Researcher: The target is a DUF559 domain-containing protein from Robertkochia marina, and the site is a surface of helices and strands toward its C-terminal end.

The target sequence is: MWKGANQQTFLKARELRRHTTESESVMKTLLNSNQFKAYKFRYQHPLGIYIVDFYSHRLQLVIEVDGEYHNTKKQIEFDNKRTEFLEYHNLKVIRFSNRMVLNNIKQVELALRSLIENNFPSAL

The starting binder, a nanobody, is: QVQLQESGGGLVQPGGSLRLSCAASGDVSSINIMGWYRQSPGKQRELVATIIVKGGGAHVYSVKGRFTISRENAKNAWYLQMNSLKPEDTGVYYCHAAIGERGQSWGQGTQVTVSS

Backbone model:
């Protein structure tokens, strides 16, 4: 086991974490705004064996902010099993890319508002 | 104005598949978000799948892992592929578009019935 391989993995993980942290901060700010704060989204909430980015118990809604499209067969399979678990427990799951959150937050806001208005009219 | 028209609904046996289509016409460039919703008798309408159209097309996940939303840009059409259908999937399926800041458009719906 050579240290160089572990260091490269660490550096890549740190860069991916930095971009994910930035987009999660932007999303957190949106979800704490006046139009969404009543739904009390909880950050990095445990659900079963998984930790989700944002969860609203009132809405039964999970929001995930993903740093990249998962192209490997292993990653796609893991993400599918995670989603099937959440859906089996009657949770709605919405995913946004980091790029969408960082570059198009207004579209994210509109998507969330549309979803909530069309599925939870009294919650608004 | 954007008009949406669904097609592809029908009667299917449990375990079967259906592909719903949503054709958009009018000012389709103003569409920000496309979604599929369903409504069973006596229940509120629920989101099934959604996709963000503007901003590079981040795929927003379907509520059921058995359902997949996709887009065909050349035809201004969106699809809902439904696999491994169950009786609980019975309902009216609606195509929805979020337009600009506050606009919305709904299709008239297409019936999906899963029954032996």
């Amino acid at each position: 086991m050579w240290k160089g391989a572990n260091q490269q993995t660490f550096l890549k993980a740190r860069e991916l974490r930095r971009h994910t942290t930035e987009s999660e901060s932007v999303m957190k700010t949106l979800l704490n705004s006046n139009q969404f704060k009543a739904y009390k989204f909880r950050y990095q909430h445990p659900l079963g064996i998984y930790i989700v980015d944002f969860y609203s118990h009132r809405l039964q809604l999970v929001i995930e902010v993903d740093g990249e499209y998962h192209n490997t067969k292993k990653q796609i399979e893991f993400d599918n099993k995670r989603t099937e678990f959440l859906e089996y427990h009657n949770l709605k799951v919405i995913r946004f890319s980091n790029r969408m959150v960082l570059n198009n937050i207004k579209q994210v806001e509109l998507a969330l508002r549309s979803l909530i208005e069309n599925n939870f009219p009294s919650a608004l | 104005q954007v008009q949406l028209q669904e097609s592809g609904g029908g009667l299917v046996q449990p375990g079967g598949s259906l592909r719903l289509s949503c054709a958009a016409s009018g000012d389709v460039s103003s569409i920000n978000i496309m979604g599929w919703y369903r409504q069973s008798p006596g229940k509120q309408r629920e989101l099934v799948a959604t996709i963000i159209v503007k901003g590079g097309g981040a795929h927003v996940y379907s509520v059921k892992g058995r359902f997949t939303i996709s887009r065909e840009n050349a035809k201004n059409a969106w699809y809902l592929q439904m696999n491994s259908l169950k009786p609980e999937d019975t309902g009216v399926y609606y195509c929805h578009a979020a337009i600009g800041e506050r606009g919305q458009s709904w299709g008239q719906g297409t019936q999906v019935t899963v029954s032996s």

How should I read the comparisons?

Modeller: Structures and binding changes alike come from a model's assessment of each variant's interface, so they are computed rather than measured. Numbering runs sequentially along each chain, without an antibody scheme.

Researcher: What does I33V do in the binder's CDR1?

Modeller: Predicted affinity rises, and the substitution is kept. Isoleucine rests against the target's helical residues L110 and A111, while valine, one carbon smaller, retains only A111. The smaller hydrophobic group may fit more comfortably, though the contacts alone do not explain the gain.

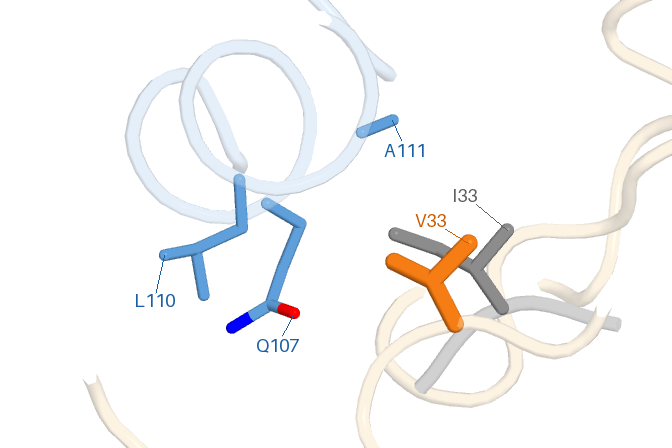
I33V is shown with the old side chain in gray, the new one in orange, and target Q107, L110 and A111 in blue. These views use one predicted model apiece and draw its polar contacts as dashes; the description keeps to bonds found in a majority of the models.

Researcher: And G55R, in CDR2?

Modeller: That candidate is a poorer predicted binder, so glycine stays. Glycine grazes target M100 and N104, whereas arginine finds no lasting partner. It seems to add bulk and charge with nothing in return.

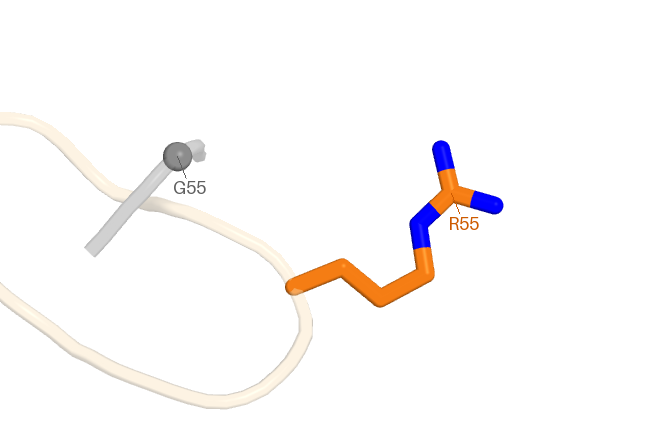
G55R is shown with the old binder laid onto the new pose and no target residue near enough to draw.

Researcher: What about V33W, I52V and E101L together?

Modeller: Predicted affinity falls sharply, and all three are dropped. Beforehand, binder V33 meets target A111, binder I52 lies against target F96, M100 and Q107, and binder E101 forms salt bridges with target K106 and R113. Afterward, the model cannot place the binder reliably. Crowding, reduced packing and lost charge pairing are all possible causes.

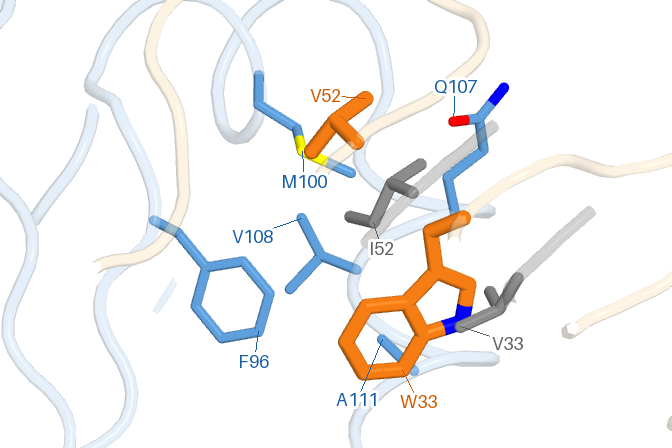
I52V and V33W appear with target F96, M100, Q107, V108 and A111.

Researcher: How does A98R fare in CDR3?

Modeller: It is more likely to bind, by the model, and becomes the best design so far. Alanine has no consistent contact, but arginine reaches target E117 to form a salt bridge, which apparently outweighs the nearby positive charge of target R113. Elsewhere, binder N32 and Y37 gain hydrogen bonds to target Q107 and the S114 backbone, respectively, and binder V33 picks up target L110.

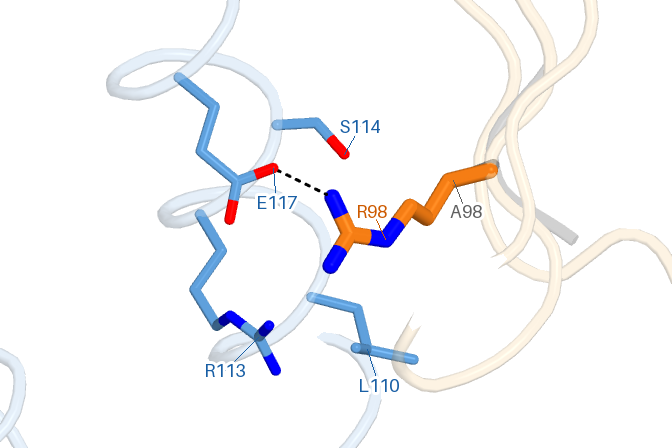
A98R appears with target L110, R113, S114 and E117.

Researcher: What happens with G100K in the same loop?

Modeller: Predicted affinity falls, so it is discarded. Either residue only brushes target L110. However, binder N32 and E101 lose hydrogen bonds to target Q107 and R113, respectively, and binder R102 comes near the like-charged target R113. The cost may lie in disturbing the surrounding contacts.

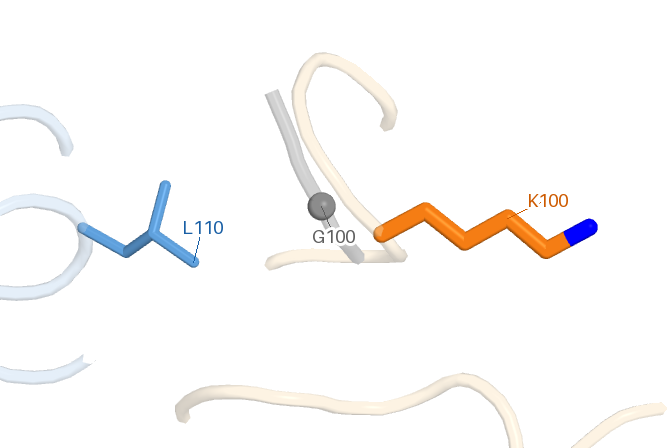
G100K is drawn beside target L110.

Researcher: And G56S, back in CDR2?

Modeller: Predicted affinity is about level, and glycine is retained. The position goes from having no stable contact to making a backbone hydrogen bond with target N104, but binder K54 stops resting on target Q107. The two effects may cancel.

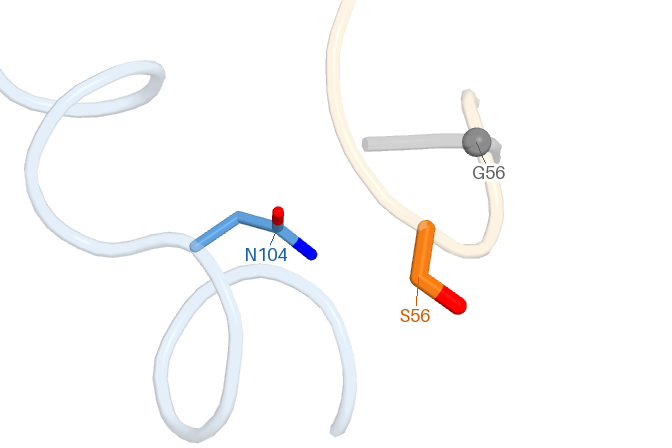
G56S is drawn beside target N104.

Researcher: What does I52T do?

Modeller: It makes a poorer predicted binder and is set aside. Isoleucine fills a largely hydrophobic target patch of F96, M100, Q107, V108 and A111. The smaller, more polar threonine reaches only M100 and Q107 there. The binder shifts, gaining some contacts but losing the hydrogen bonds from its N32 and Y37, which suggests that filling this patch helps position it.

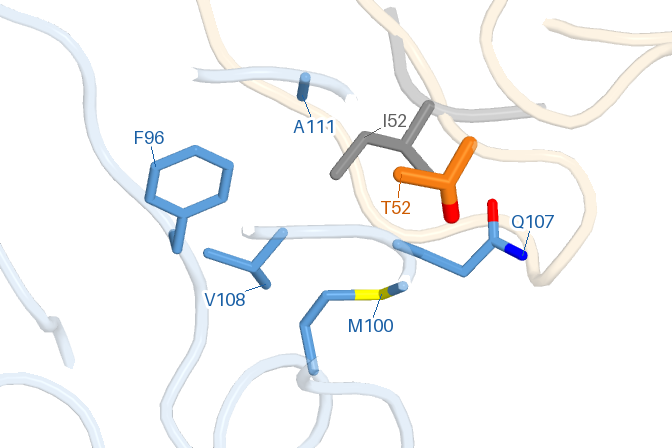
I52T appears among target F96, M100, Q107, V108 and A111.

Researcher: Suppose I52H, K54H and G57Y come together.

Modeller: That candidate is far less likely to bind, by the model, and is dropped. Originally, binder I52 occupies the hydrophobic patch, binder K54 leans on target Q107, and binder G57 skims target M100. No dependable arrangement emerges with the three rings in place. They may be hard to accommodate, but none can be singled out.

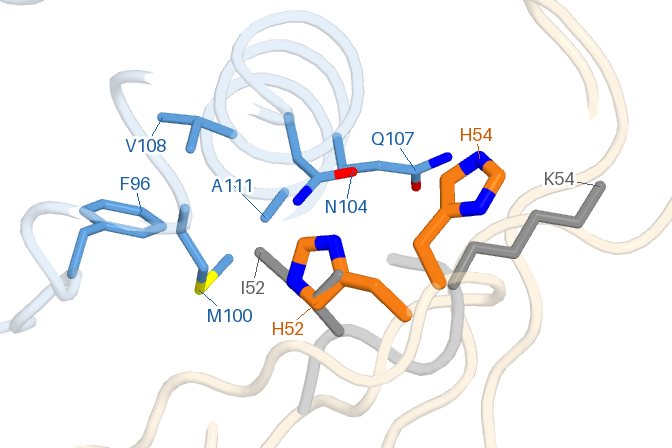
I52H and K54H appear with target F96, M100, N104, Q107, V108 and A111.

Researcher: And K54F alone?

Modeller: Predicted affinity falls steeply, so lysine stays. Its flexible chain lies along target Q107, and with phenylalanine the model no longer settles on a binding position. A rigid, uncharged ring may suit this polar spot badly, though there are no reliable new contacts to confirm that.

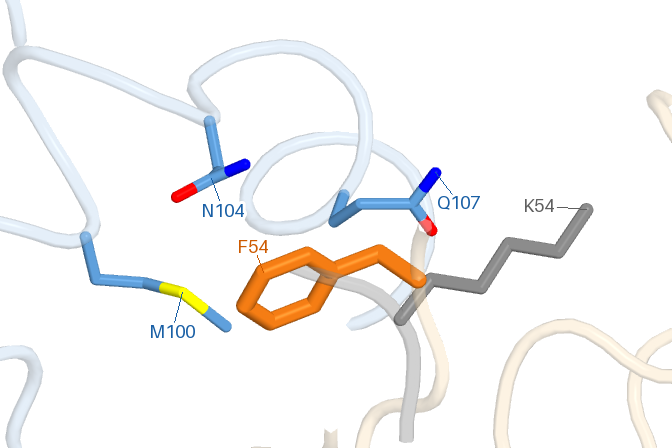
K54F is shown with target M100, N104 and Q107.

Researcher: How about G55H?

Modeller: It is about as likely to bind, by the model, and is not adopted. In the best design so far, binder G55 makes a backbone hydrogen bond to target N104. Histidine instead sits against target N104 and Q107, while binder K54 loses its contact with the latter. It looks like an even trade.

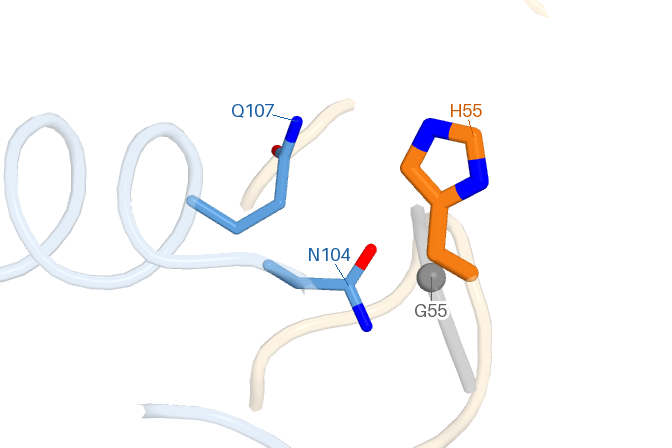
G55H is shown with target N104 and Q107.

Researcher: What comes of combining G56K, H59S and R98K?

Modeller: The result is a much poorer predicted binder, and none is kept. Binder H59 hydrogen-bonds to the backbone of target R95 and S97 and touches target F96, while serine merely grazes target R95. Binder K56 adds only a faint contact with target M100, and binder K98 preserves the salt bridge to target E117. The loss at position 59 is a plausible cause, but it is not isolated.

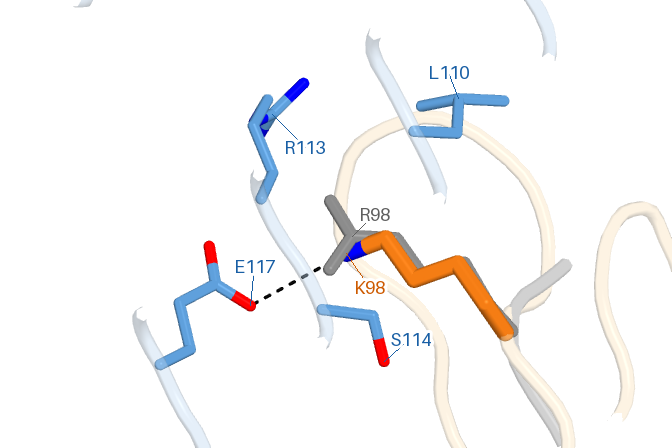
R98K appears with target L110, R113, S114 and E117.

Researcher: What does V33G do?

Modeller: Predicted affinity falls a long way, and valine remains. Glycine gives up valine's contacts with target L110 and A111, and binder N32 and Y37 lose their hydrogen bonds. Since valine also outperforms isoleucine, the position seems to favor a compact hydrophobic side chain.

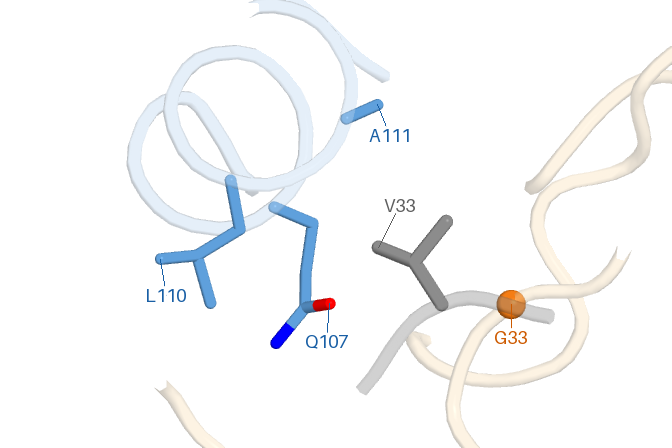
V33G is drawn with target Q107, L110 and A111.

Researcher: And G56R?

Modeller: Predicted affinity hardly moves, so the best design so far stands. Glycine has no regular partner, and arginine only skims target M100 and N104. Together with the serine result, this suggests a tolerant position at the rim of the interface.

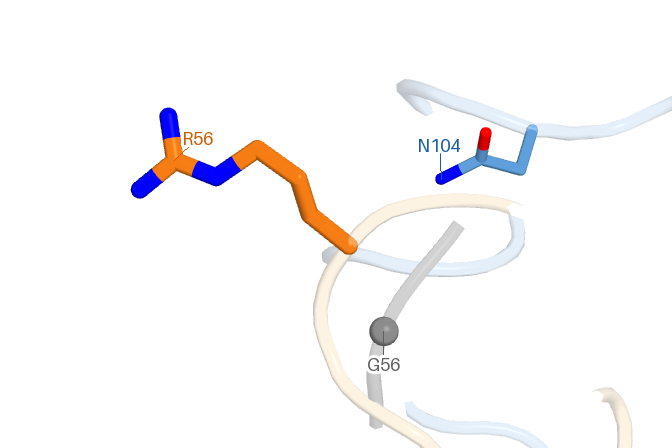
G56R is drawn beside target N104.

Researcher: How do I52L, G57A and H59Q fare together?

Modeller: They give a better predicted binder, and all three are carried forward. Binder L52 keeps target M100, Q107 and V108, though not F96 or A111, and binder A57 grazes target M100 as glycine did. Binder Q59 replaces histidine's contacts by lying against target R95 and bonding to it backbone to backbone, as paired strands do. The backbones of binder N32 and V53 also gain hydrogen bonds to target Q107, while the former's side-chain bond is lost. This candidate alone cannot apportion the credit.

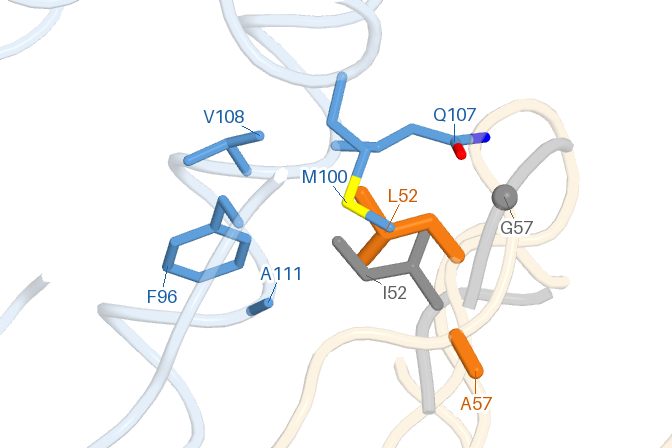
I52L and G57A appear with target F96, M100, Q107, V108 and A111.

Researcher: What about L52S from there?

Modeller: By the model it is much less likely to bind, so leucine stays. Serine touches target M100, N104 and Q107 but loses V108, and binder N32, V53 and K54 all lose backbone hydrogen bonds to target Q107. As with threonine, a small polar group seems unable to support the surrounding contacts.

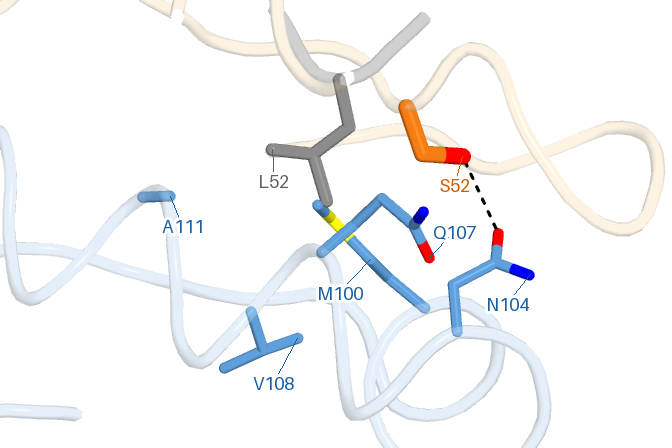
L52S appears among target M100, N104, Q107, V108 and A111.

Researcher: And A58S, R98A and Q104E as a set?

Modeller: Predicted affinity falls heavily, and the set is rejected. Beforehand, binder A58 nestles against target I94 and F96, binder R98 bonds with target S114 and E117, and binder Q104 hydrogen-bonds to target E117 and N118. The candidate has no trustworthy placement. Removing a positive charge and adding a negative one near target E117 could be costly, as could a hydroxyl on a hydrophobic surface.

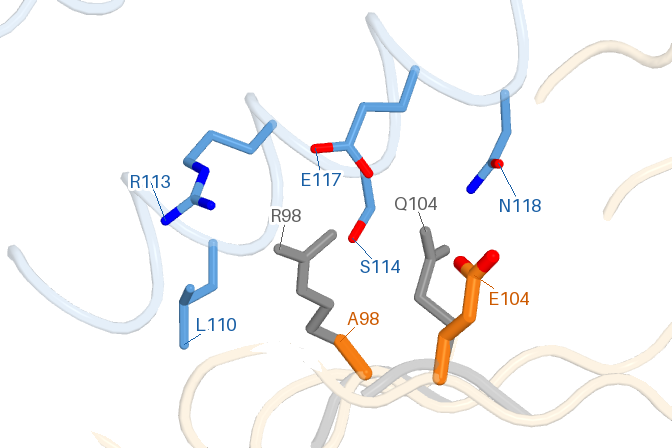
R98A and Q104E are laid onto the earlier design's pose, with target L110, R113, S114, E117 and N118.

Researcher: What does Q59H, restoring the histidine, do?

Modeller: It yields a poorer predicted binder, so glutamine is retained. The backbone pairing with target R95 gives way to glancing contacts with target V93, I94 and R95. This isolates a benefit from glutamine in the current setting, perhaps because it lets the two backbones align.

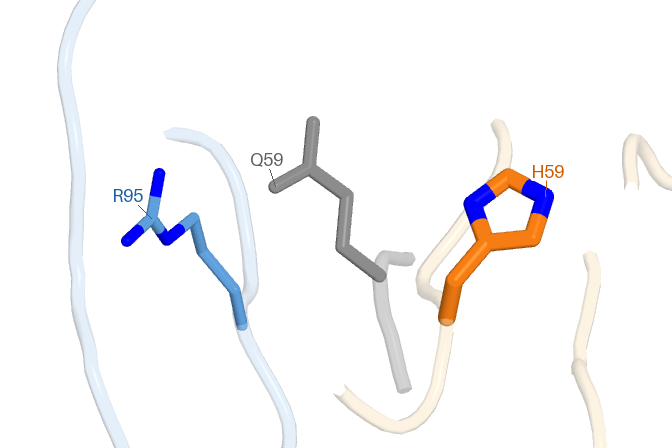
Q59H is shown beside target R95.

Researcher: What about K54R, G56V and G100P?

Modeller: That candidate is far less likely to bind, by the model, and is not kept. Binder K54 holds target Q107 through packing and a backbone hydrogen bond, while binder G56 and G100 lightly touch target M100 and L110, respectively. With the substitutions, the binding position becomes uncertain. Valine and proline may restrict loop shapes that glycine allows, but the arginine could also contribute.

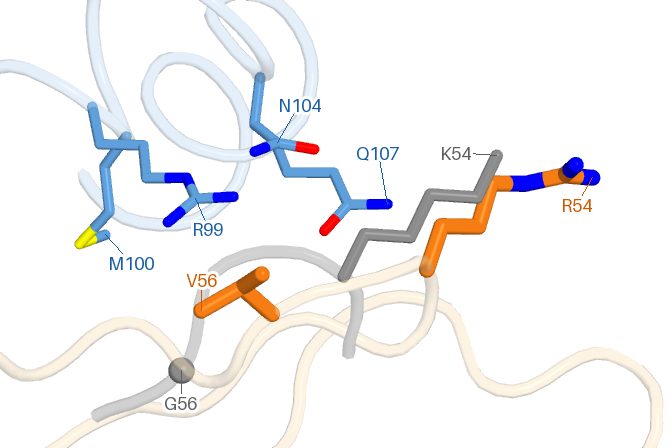
K54R and G56V appear with target R99, M100, N104 and Q107.

Researcher: Which design comes out best overall?

Modeller: The one carrying I33V, I52L, G57A, H59Q and A98R. It is a far better predicted binder than the start, with a confidently modelled interface.

Its sequence is: QVQLQESGGGLVQPGGSLRLSCAASGDVSSINVMGWYRQSPGKQRELVATILVKGGAAQVYSVKGRFTISRENAKNAWYLQMNSLKPEDTGVYYCHARIGERGQSWGQGTQVTVSS

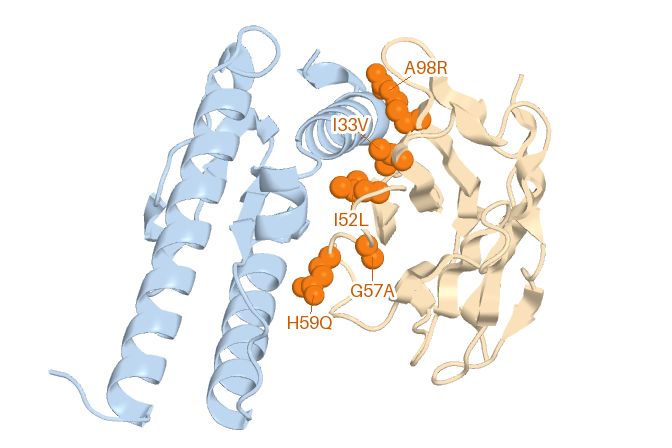
The whole final complex shows the target in pale blue, the binder in pale orange, and side chains that differ from the start as orange spheres.

Researcher: So what does this target want from a binder?

Modeller: The predictions favor hydrophobic side chains of fitting size: valine at binder position 33 against target L110 and A111, and leucine or isoleucine at binder position 52 against target M100 and V108. Around them, the backbones of binder N32, V53 and K54 hydrogen-bond to target Q107. They also favor glutamine at binder position 59 beside target R95, and a long, positive side chain at binder position 98 reaching target E117.

Unchanged residues carry the rest of the modelled interface. Binder Y61 pairs with the backbone of target V93, binder E46 forms a salt bridge with target K92, binder E101 does so with target K106 and R113, and binder Y37, Q104 and W106 gather around target N118.

On the binder, the predictions argue against small polar residues at 52, glycine at 33, phenylalanine at 54, and positive charges with no acidic partner at 55 or 100. Position 56 tolerates serine or arginine but gains nothing from either.